# Antibody Fv variants against DevR/DosR

The target was the DNA-binding transcriptional activator DevR/DosR from Burkholderiaceae, possibly a single domain of it. The site spanned helices, strands and a proline-rich loop near the C terminus, mixing hydrophobic patches with charged side chains.

Target sequence: MLKIFLVDDSSPVRRRLSALIGALAGVVIVGESEEADTALGCIRMTRADLVIVDPHLAGGNGMDIVESLARATPPILTMVLTNHSGPAFRAACQRAGARYFFDKTCEYELARDTIQQLADAPRPEPTSCEPV

Starting Fv: VH: QVQLVQSGAEVKKPGASVKVSCKASGYTFTDYWIHWVRQAPGQGLEWMGYIIPKNGKTKYAQNFQDRVTMTRDTSISTAYMELSRLRSDDTAVYYCARNGAMPFLGGFDYWGQGTTVTVSS VL: DIVMSQSPSSLSASVGDRVTITCKSSQSSKQSHKVLSNLAWYQQKPGKSPKLLIYWVSTRASGVPDRFSGSGSGTDFTLTISSLQPEDFATYYCQQGEFTITFGQGTKLEIK

Structure prediction before any mutation:
């Protein structure tokens, strides 16, 4: 099962994502957070394979999550899902280490399709040596 | 210790088919994708597609879609690529390669030794 | 589909030189813009299989010497060899994608 963690301060968005992801085979939501401060600890505890994050959190710390996950050992994949889709923000997310970027107003289906492809992808054992 | 060992060289005539094998060892075969890449003499690398050994799902590059079939036998940890209706410009070295695990998708960390396929009249 | 253009197609250099090889992706594919950090570099010597050098734009594969480095963002990517060694004369390929793969045309690095 591909383990997904959601980080978004909008309850309607998290509910829509849960419904979308819940319809997919081989995927499970292992946790949610509205706040950056608690998200990283919960992500580690749940052993998430993928984190779907909107960096525009009410607390203003969402980009720090992306950066921290990219620098983890091993790195944890992040999918940015946000309504800020301009080139500058995309570039900032790339510099922070985000793997995927989707507009949450119109690209939910593309995000879903990517998640389905990832459900079949190779996943490391939690204690395995990483190729670096 | 990860190793991908391919079948030997083939000489074929135009219109024939070739089936190349790739036997994996040193890791759990069903945990990693196998890609196929070819290289014509003096040319660059050309991606042909992949197979997911766990479930047998495949994705083929557009220009091979109607001629290539990728399969596997999980009981002997072996992937196969079959190319049909061979033409002289299918003469190439054919490689199998293993995709790295998440998060490193798209990085091919181990390659087979290559199989030379010569198509001549 | 993404098109990957490498430059130069070939170059001559001496042992100890600093070498830079560039790779540029087309902007014609929607899916290339949704995958932000998925670029790899390979080394291939004559008669041998390709060897992974760099993945995720800038991460060295296991056992790859520190003189190899990768950089870039957006559509423009660079492989740098800081001080050439005799074993570095080879052909280098960039690669982009994870579910659909595209290789650059290659850059042949020859001894001067």
């Amino acid at each position: 099962m591909l383990k997904i963690f959601l980080v978004d301060d909008s309850s309607p968005v998290r509910r829509r994502l849960s419904a979308l992801i819940g319809a997919l085979a081989g995927v499970v939501i292992v946790g949610e957070s509205e706040e950056a401060d608690t998200a990283l600890g919960c992500i580690r505890m749940t052993r998430a394979d993928l984190v779907i994050v909107d960096p525009h959190l009410a607390g203003g710390n969402g980009m720090d999550i992306v950066e921290s996950l990219a620098r983890a050992t091993p790195p944890i994949l992040t999918m940015v899902l946000t309504n800020h889709s301009g080139p500058a923000f995309r570039a900032a997310c790339q510099r922070a280490g985000a793997r995927y970027f989707f507009d949450k107003t119109c690209e939910y289906e593309l995000a879903r399709d990517t998640i389905q492809q990832l459900a079949d992808a190779p996943r490391p054992e939690p204690t395995s040596c990483e190729p670096v | 210790q990860v190793q991908l060992v391919q079948s030997g060289a083939e000489v074929k005539k135009p219109g024939a088919s070739v089936k190349v094998s790739c036997k994996a060892s040193g890791y759990t075969f069903t945990d990693y994708w196998i890609h196929w890449v070819r290289q014509a003499p003096g040319q660059g690398l050309e991606w042909m597609g992949y197979i997911i050994p766990k479930n047998g799902k495949t994705k083929y590059a557009q220009n091979f879609q109607d001629r290539v079939t990728m399969t596997r036998d999980t009981s002997i940890s072996t992937a196969y690529m079959e190319l049909s209706r061979l033409r002289s410009d299918d003469t190439a070295v054919y490689y199998c390669a293993r995709n790295g695990a998440m998060p490193f998708l798209g990085g091919f960390d181990y390659w087979g030794q290559g199989t030379t396929v010569t198509v001549s009249s | 589909d993404i098109v990957m253009s490498q430059s130069p197609s070939s170059l001559s250099a001496s042992v100890g030189d600093r070498v830079t090889i560039t790779c540029k992706s087309s902007q014609s594919s929607k899916q290339s813009h949704k995958v932000l950090s998925n670029l790899a570099w390979y080394q291939q010597k004559p008669g041998k299989s390709p060897k992974l050098l760099i993945y995720w734009v800038s991460t060295r594969a296991s056992g790859v010497p520190d003189r190899f480095s990768g950089s870039g963002s957006g559509t423009d990517f660079t492989l740098t060899i800081s001080s050439l060694q005799p074993e570095d004369f080879a052909t280098y390929y960039c690669q982009q994608g994870e579910f659909t793969i595209t290789f650059g045309q290659g850059t042949k690095l020859e001894i001067k």

All structures and binding outcomes here were predicted computationally, and none was measured. Binder residues are marked HC (heavy chain) or LC (light chain), and unmarked residues belong to the target. Numbering is sequential along each chain and follows no antibody scheme. Each round altered the best design so far, called the incumbent, and was compared with it.

## 1. HC M102Q/LC L36H

In CDR-H3, HC M102 lay against L2, D49, L77, A121 and R123. In CDR-L1, LC L36 nestled among C93, Q94 and A98 through F101. Changing them to glutamine and histidine was expected to reduce affinity greatly, and the starting design stayed.

No reliable bound arrangement emerged. Polar groups probably suited these largely nonpolar contacts poorly, although neither change could be blamed individually.

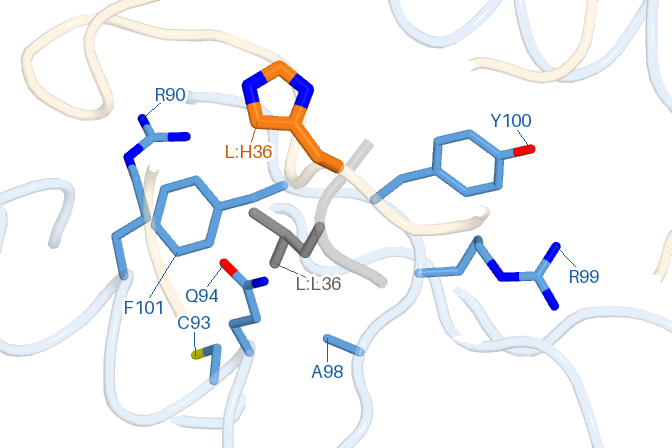
LC L36H is shown with the old side chain in gray, the new one in orange and target residues, including C93, Q94 and F101, in blue. Each close-up shows one of several predicted models, with close polar atoms joined by dashes; the text goes by what most predictions agree on, which may be fewer bonds.

## 2. LC F99M

Methionine replaced LC F99, whose ring in CDR-L3 rested on the helical residues Q117 and L118. The variant ranked far worse and was dropped.

The Fv could no longer be placed with confidence. Since methionine is also hydrophobic, the ring's flat, rigid shape may have mattered.

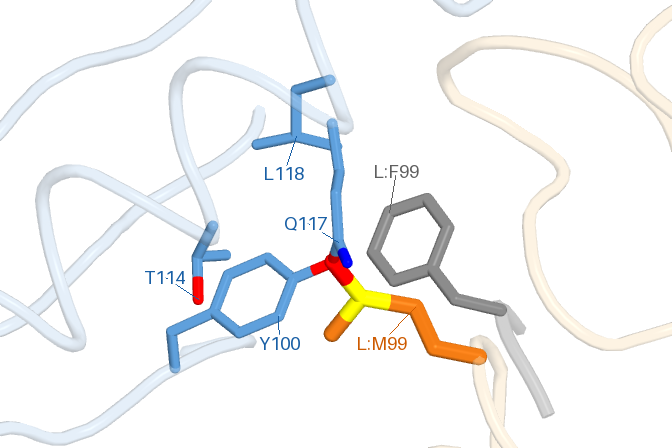
LC F99M is shown beside target Y100, T114, Q117 and L118.

## 3. LC K34N/N38S

This round changed two CDR-L1 residues: LC K34, which touched F102, and LC N38, which touched R99. The pair was expected to enhance affinity and became the incumbent.

LC N34 kept the F102 contact, hydrogen-bonded to E107, and bonded to the F101 backbone through both its main chain and its side chain. LC S38 only grazed R99. A short amide suits an exposed strand edge, which may explain the gain, but the changes were not tested separately.

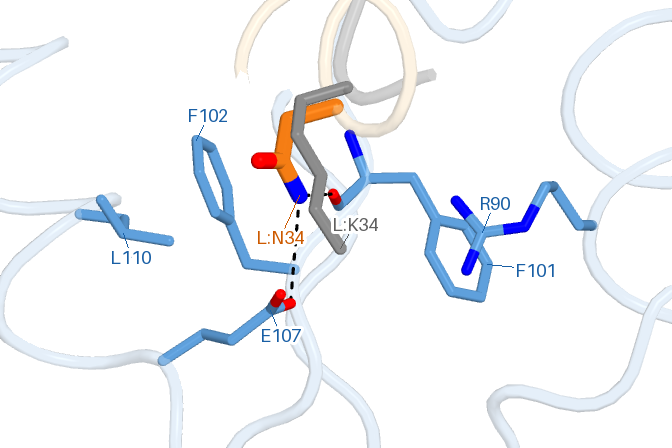
LC K34N appears with target F101, F102 and E107.

## 4. HC M102K

Lysine replaced HC M102, which reached the patch around L2 and L77 and shared a backbone hydrogen bond with P122. A large reduction in affinity was expected, so methionine stayed.

The lysine found no lasting contact, and HC A101 lost P122 and P124. Contact with L77 passed from HC P103 to HC F104. The cost of burying a charge among leucines probably displaced the loop.

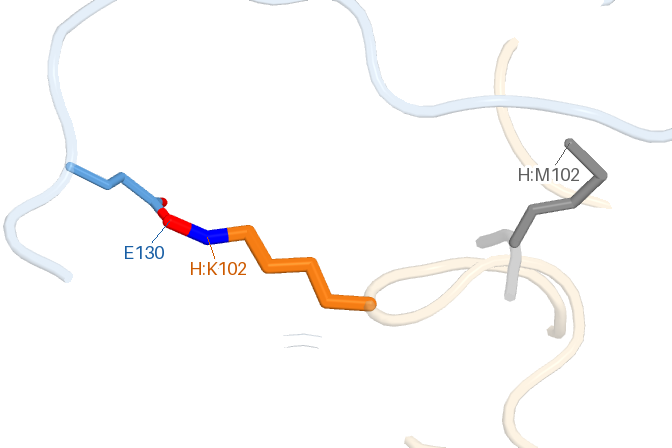
HC M102K is shown with target E130, the old binder overlaid on the new pose.

## 5. LC K30L

LC K30, a CDR-L1 residue without persistent target contact, became leucine. The ranking was essentially unchanged, and the incumbent was kept.

Leucine did not engage the target either, suggesting that this position had little bearing on the interface.

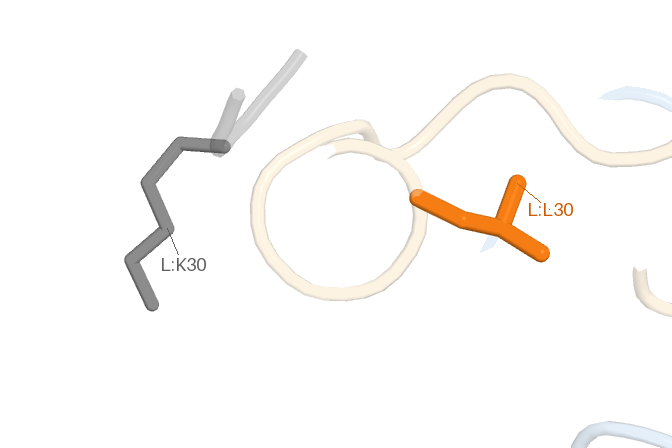
LC K30L is shown with the old binder overlaid on the new pose and no target residue near enough to draw.

## 6. LC E98F

In CDR-L3, LC E98 lay against R99 and Y100, forming a salt bridge with the first and a hydrogen bond with the second. With phenylalanine there, the design ranked far worse and was set aside.

The prediction gave no dependable complex. Phenylalanine could supply neither polar interaction, and its bulk may also have fitted badly.

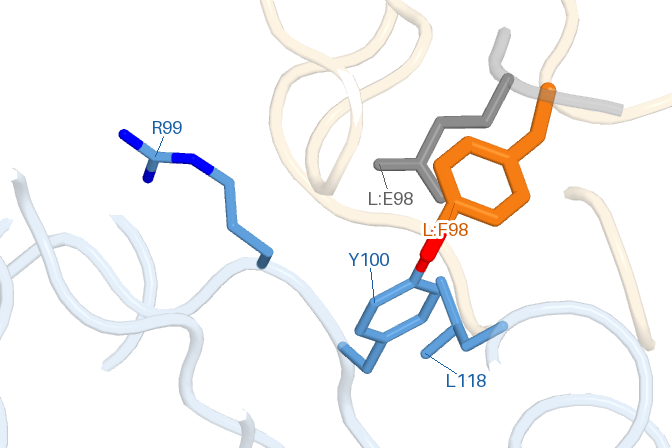
LC E98F appears beside target R99, Y100 and L118.

## 7. HC N99F

Phenylalanine replaced HC N99, a CDR-H3 residue with no stable hold on the target. This variant ranked better and took over as incumbent.

The ring made no steady contact itself. Elsewhere, HC D31 gained packing against P124, HC I52 against P122 and HC K57 against D120, while CDR-H3 lost contacts with D49, L77 and A121. The ring may have adjusted the loop from within, but the contacts did not clearly explain the result.

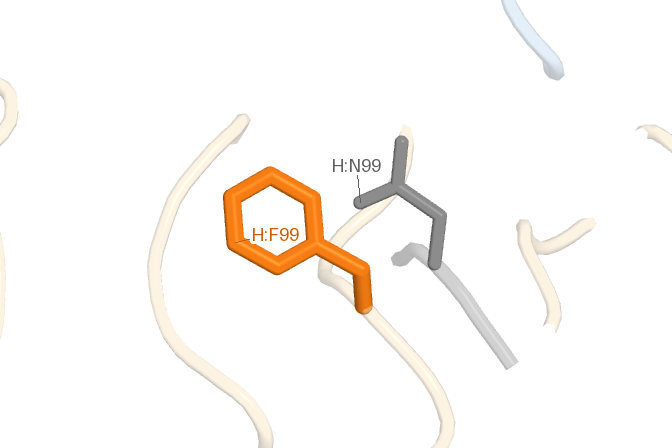
HC N99F is shown with no target residue within drawing distance.

## 8. LC S37N

LC S37, which hydrogen-bonded to the A98 backbone, became asparagine. The change was expected to enhance affinity and was carried forward.

LC N37 bonded to the backbones of both Q94 and A98, and its own backbone bonded to R99. HC L105 gained contact with R99, while HC M102 lost A121. The longer amide probably bridged backbone groups that serine could not span.

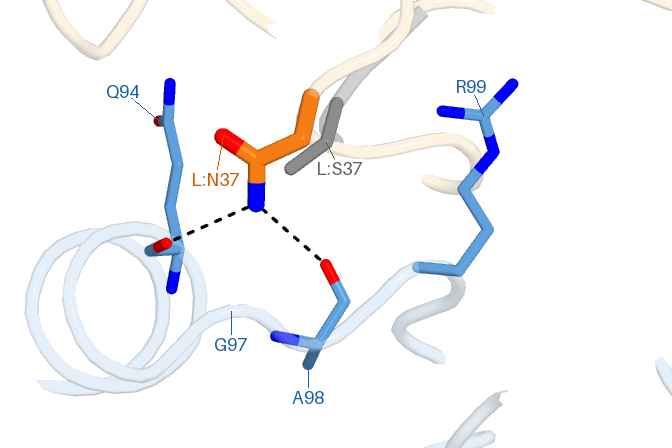
LC S37N is shown with target Q94, G97, A98 and R99.

## 9. LC S38Y

Tyrosine took the place of LC S38, which only brushed R99. The result ranked far worse than the incumbent and was discarded.

The ring packed against R99, but the HC K54 salt bridge to E125, the HC N55 hydrogen bond to D120 and the HC P103 contact with P75 disappeared. A position that accommodated serine or asparagine may have been too tight for tyrosine, shifting the heavy chain.

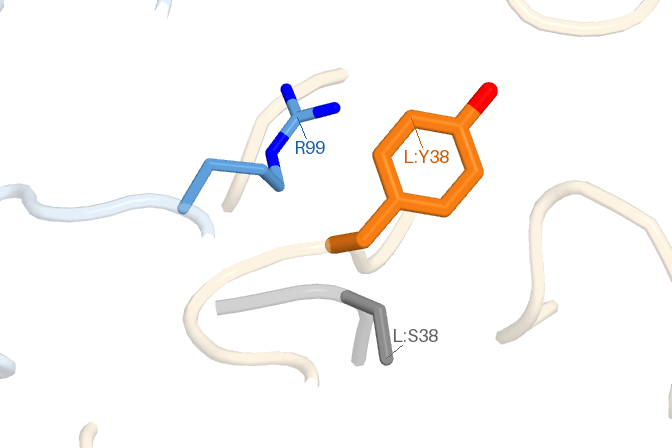
LC S38Y appears next to target R99.

## 10. HC I52R/LC L36F

HC I52 in CDR-H2 touched D120 and P122, while LC L36 sat among R90, C93, Q94, A98, R99 and F101. Arginine and phenylalanine together were expected to reduce affinity sharply, and neither was kept.

HC R52 formed a salt bridge with D120 but left P122, and LC F36 retained leucine's partners. Despite some gains elsewhere, HC K54 and HC N55 lost their bonds to E125 and D120. Either larger side chain could have crowded the interface.

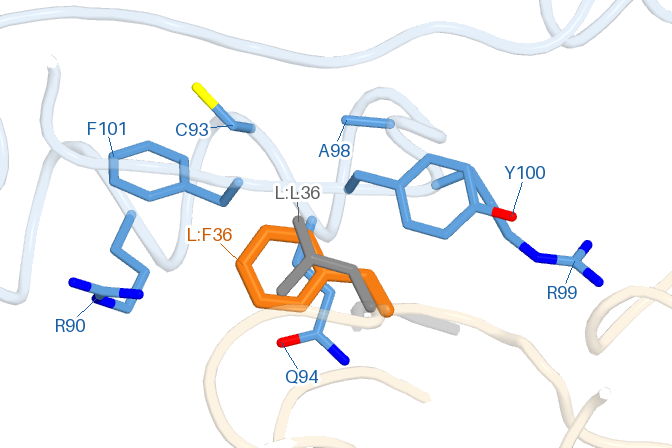
LC L36F is shown among target R90, C93, Q94, R99 and F101.

## 11. HC P103V/F104I

HC P103 and HC F104, both resting on P75, became valine and isoleucine. The pair ranked far worse, leaving the incumbent in place.

Valine still reached P75, but isoleucine had no regular partner, and CDR-H2 lost contacts with D120, P122 and E125. The cause may have been the loss of proline's stiffness, phenylalanine's reach or both.

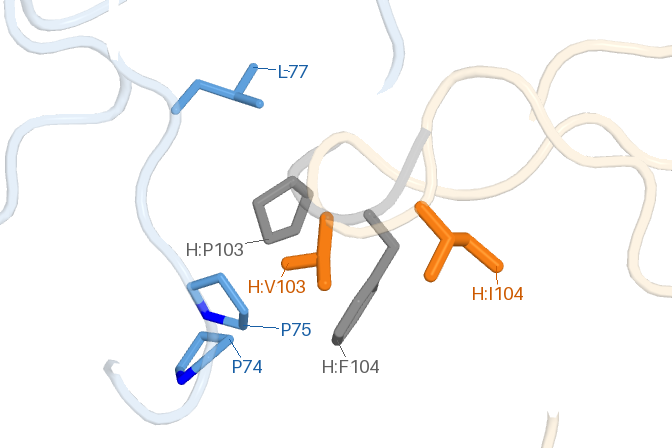
HC P103V/F104I appears with target P74, P75 and L77.

## 12. HC Y32F

This change removed the hydroxyl from HC Y32, a CDR-H1 residue that skimmed P122 and P124. Expected affinity stayed about level, and tyrosine was retained.

Phenylalanine still lightly touched P122, so the hydroxyl probably contributed little.

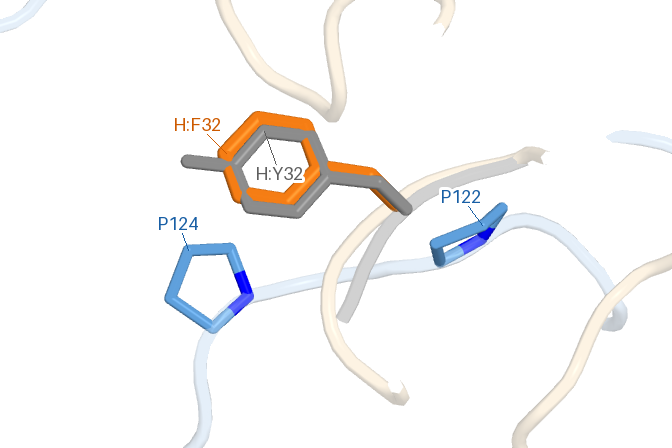
HC Y32F is shown near target P122 and P124.

## 13. LC F99E

Glutamate replaced the LC F99 ring that lay on Q117 and L118. The design ranked far worse and went no further.

LC E99 kept Q117 but lost L118, while HC I52 lost its packing and HC K54 its salt bridge. Together with the methionine result, this suggested that the helix favored a broad aromatic face.

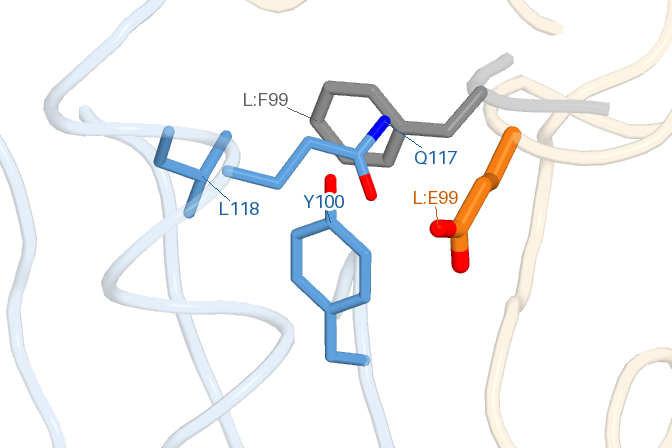
LC F99E appears beside target Y100, Q117 and L118.

## 14. HC D31E/L105T

HC D31 touched P124, while HC L105 packed against L77 and R99 and bonded to R99 through its backbone. Changing them to glutamate and threonine was expected to reduce affinity substantially, so the incumbent stood.

HC E31 shifted to P122, HC T105 scarcely reached R99, and the HC K54 bridge to E125 broke. Lost leucine packing was a plausible cause, although the longer acid could also have contributed.

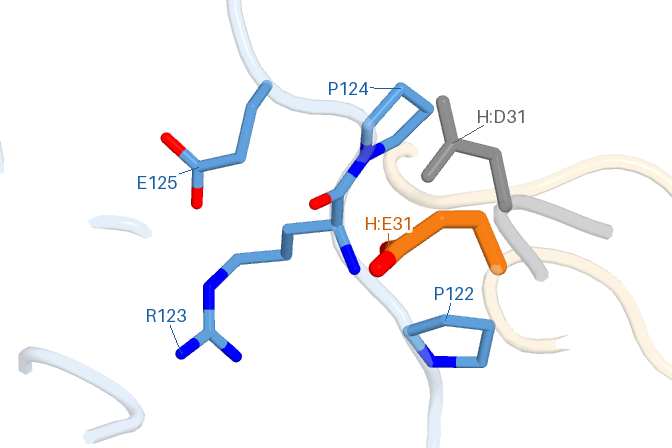
HC D31E is shown along target P122, R123, P124 and E125.

## 15. HC D31S

HC D31, in contact with P124, became serine. The variant ranked about the same and was not adopted.

Serine kept that contact. LC H33 gained a hydrogen bond to R90, while HC M102 lost its backbone bond to P122. The negative charge appeared dispensable here.

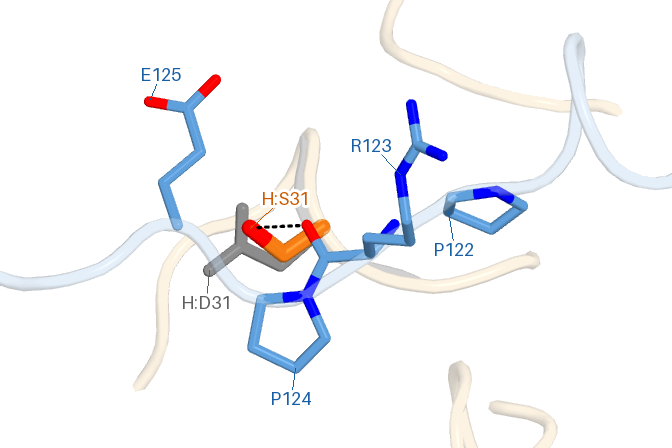
HC D31S is shown along target P122 through E125.

## The best design and what the predictions favored

The best design carried HC N99F and LC K34N/S37N/N38S. It ranked far better than the start, and its interface was predicted with confidence.

Final Fv: VH: QVQLVQSGAEVKKPGASVKVSCKASGYTFTDYWIHWVRQAPGQGLEWMGYIIPKNGKTKYAQNFQDRVTMTRDTSISTAYMELSRLRSDDTAVYYCARFGAMPFLGGFDYWGQGTTVTVSS VL: DIVMSQSPSSLSASVGDRVTITCKSSQSSKQSHNVLNSLAWYQQKPGKSPKLLIYWVSTRASGVPDRFSGSGSGTDFTLTISSLQPEDFATYYCQQGEFTITFGQGTKLEIK

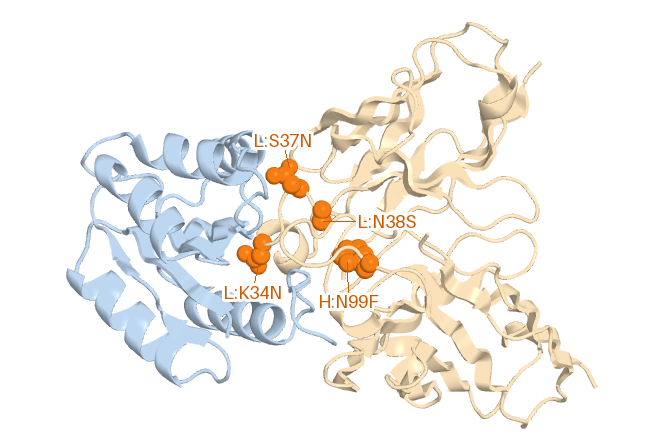
The whole final complex is shown with the target in pale blue, the binder in pale orange and side chains that differ from the start as orange spheres.

The predictions favored well-fitted hydrophobic anchors, most clearly methionine at HC 102 against L2 and L77, and phenylalanine at LC 99 against Q117 and L118. Paired changes gave less direct support for keeping LC L36, HC I52, HC P103, HC F104 and HC L105. Phenylalanine was also preferred at HC 99, apparently for an indirect effect.

Around the target strand, the predictions favored polar partners: glutamate at LC 98 for R99 and Y100, asparagine at LC 37 for the nearby backbone, and asparagine at LC 34 together with serine at LC 38. The HC K54 bridge to E125 vanished in several poorly ranked variants, though it was never tested directly.

LC 30, HC 31 and HC 32 tolerated the single changes tried. The predictions argued against putting charge on the hydrophobic anchors, removing the ring at LC 99, trading the acid at LC 98 for a hydrophobe, or placing a bulky ring at LC 38.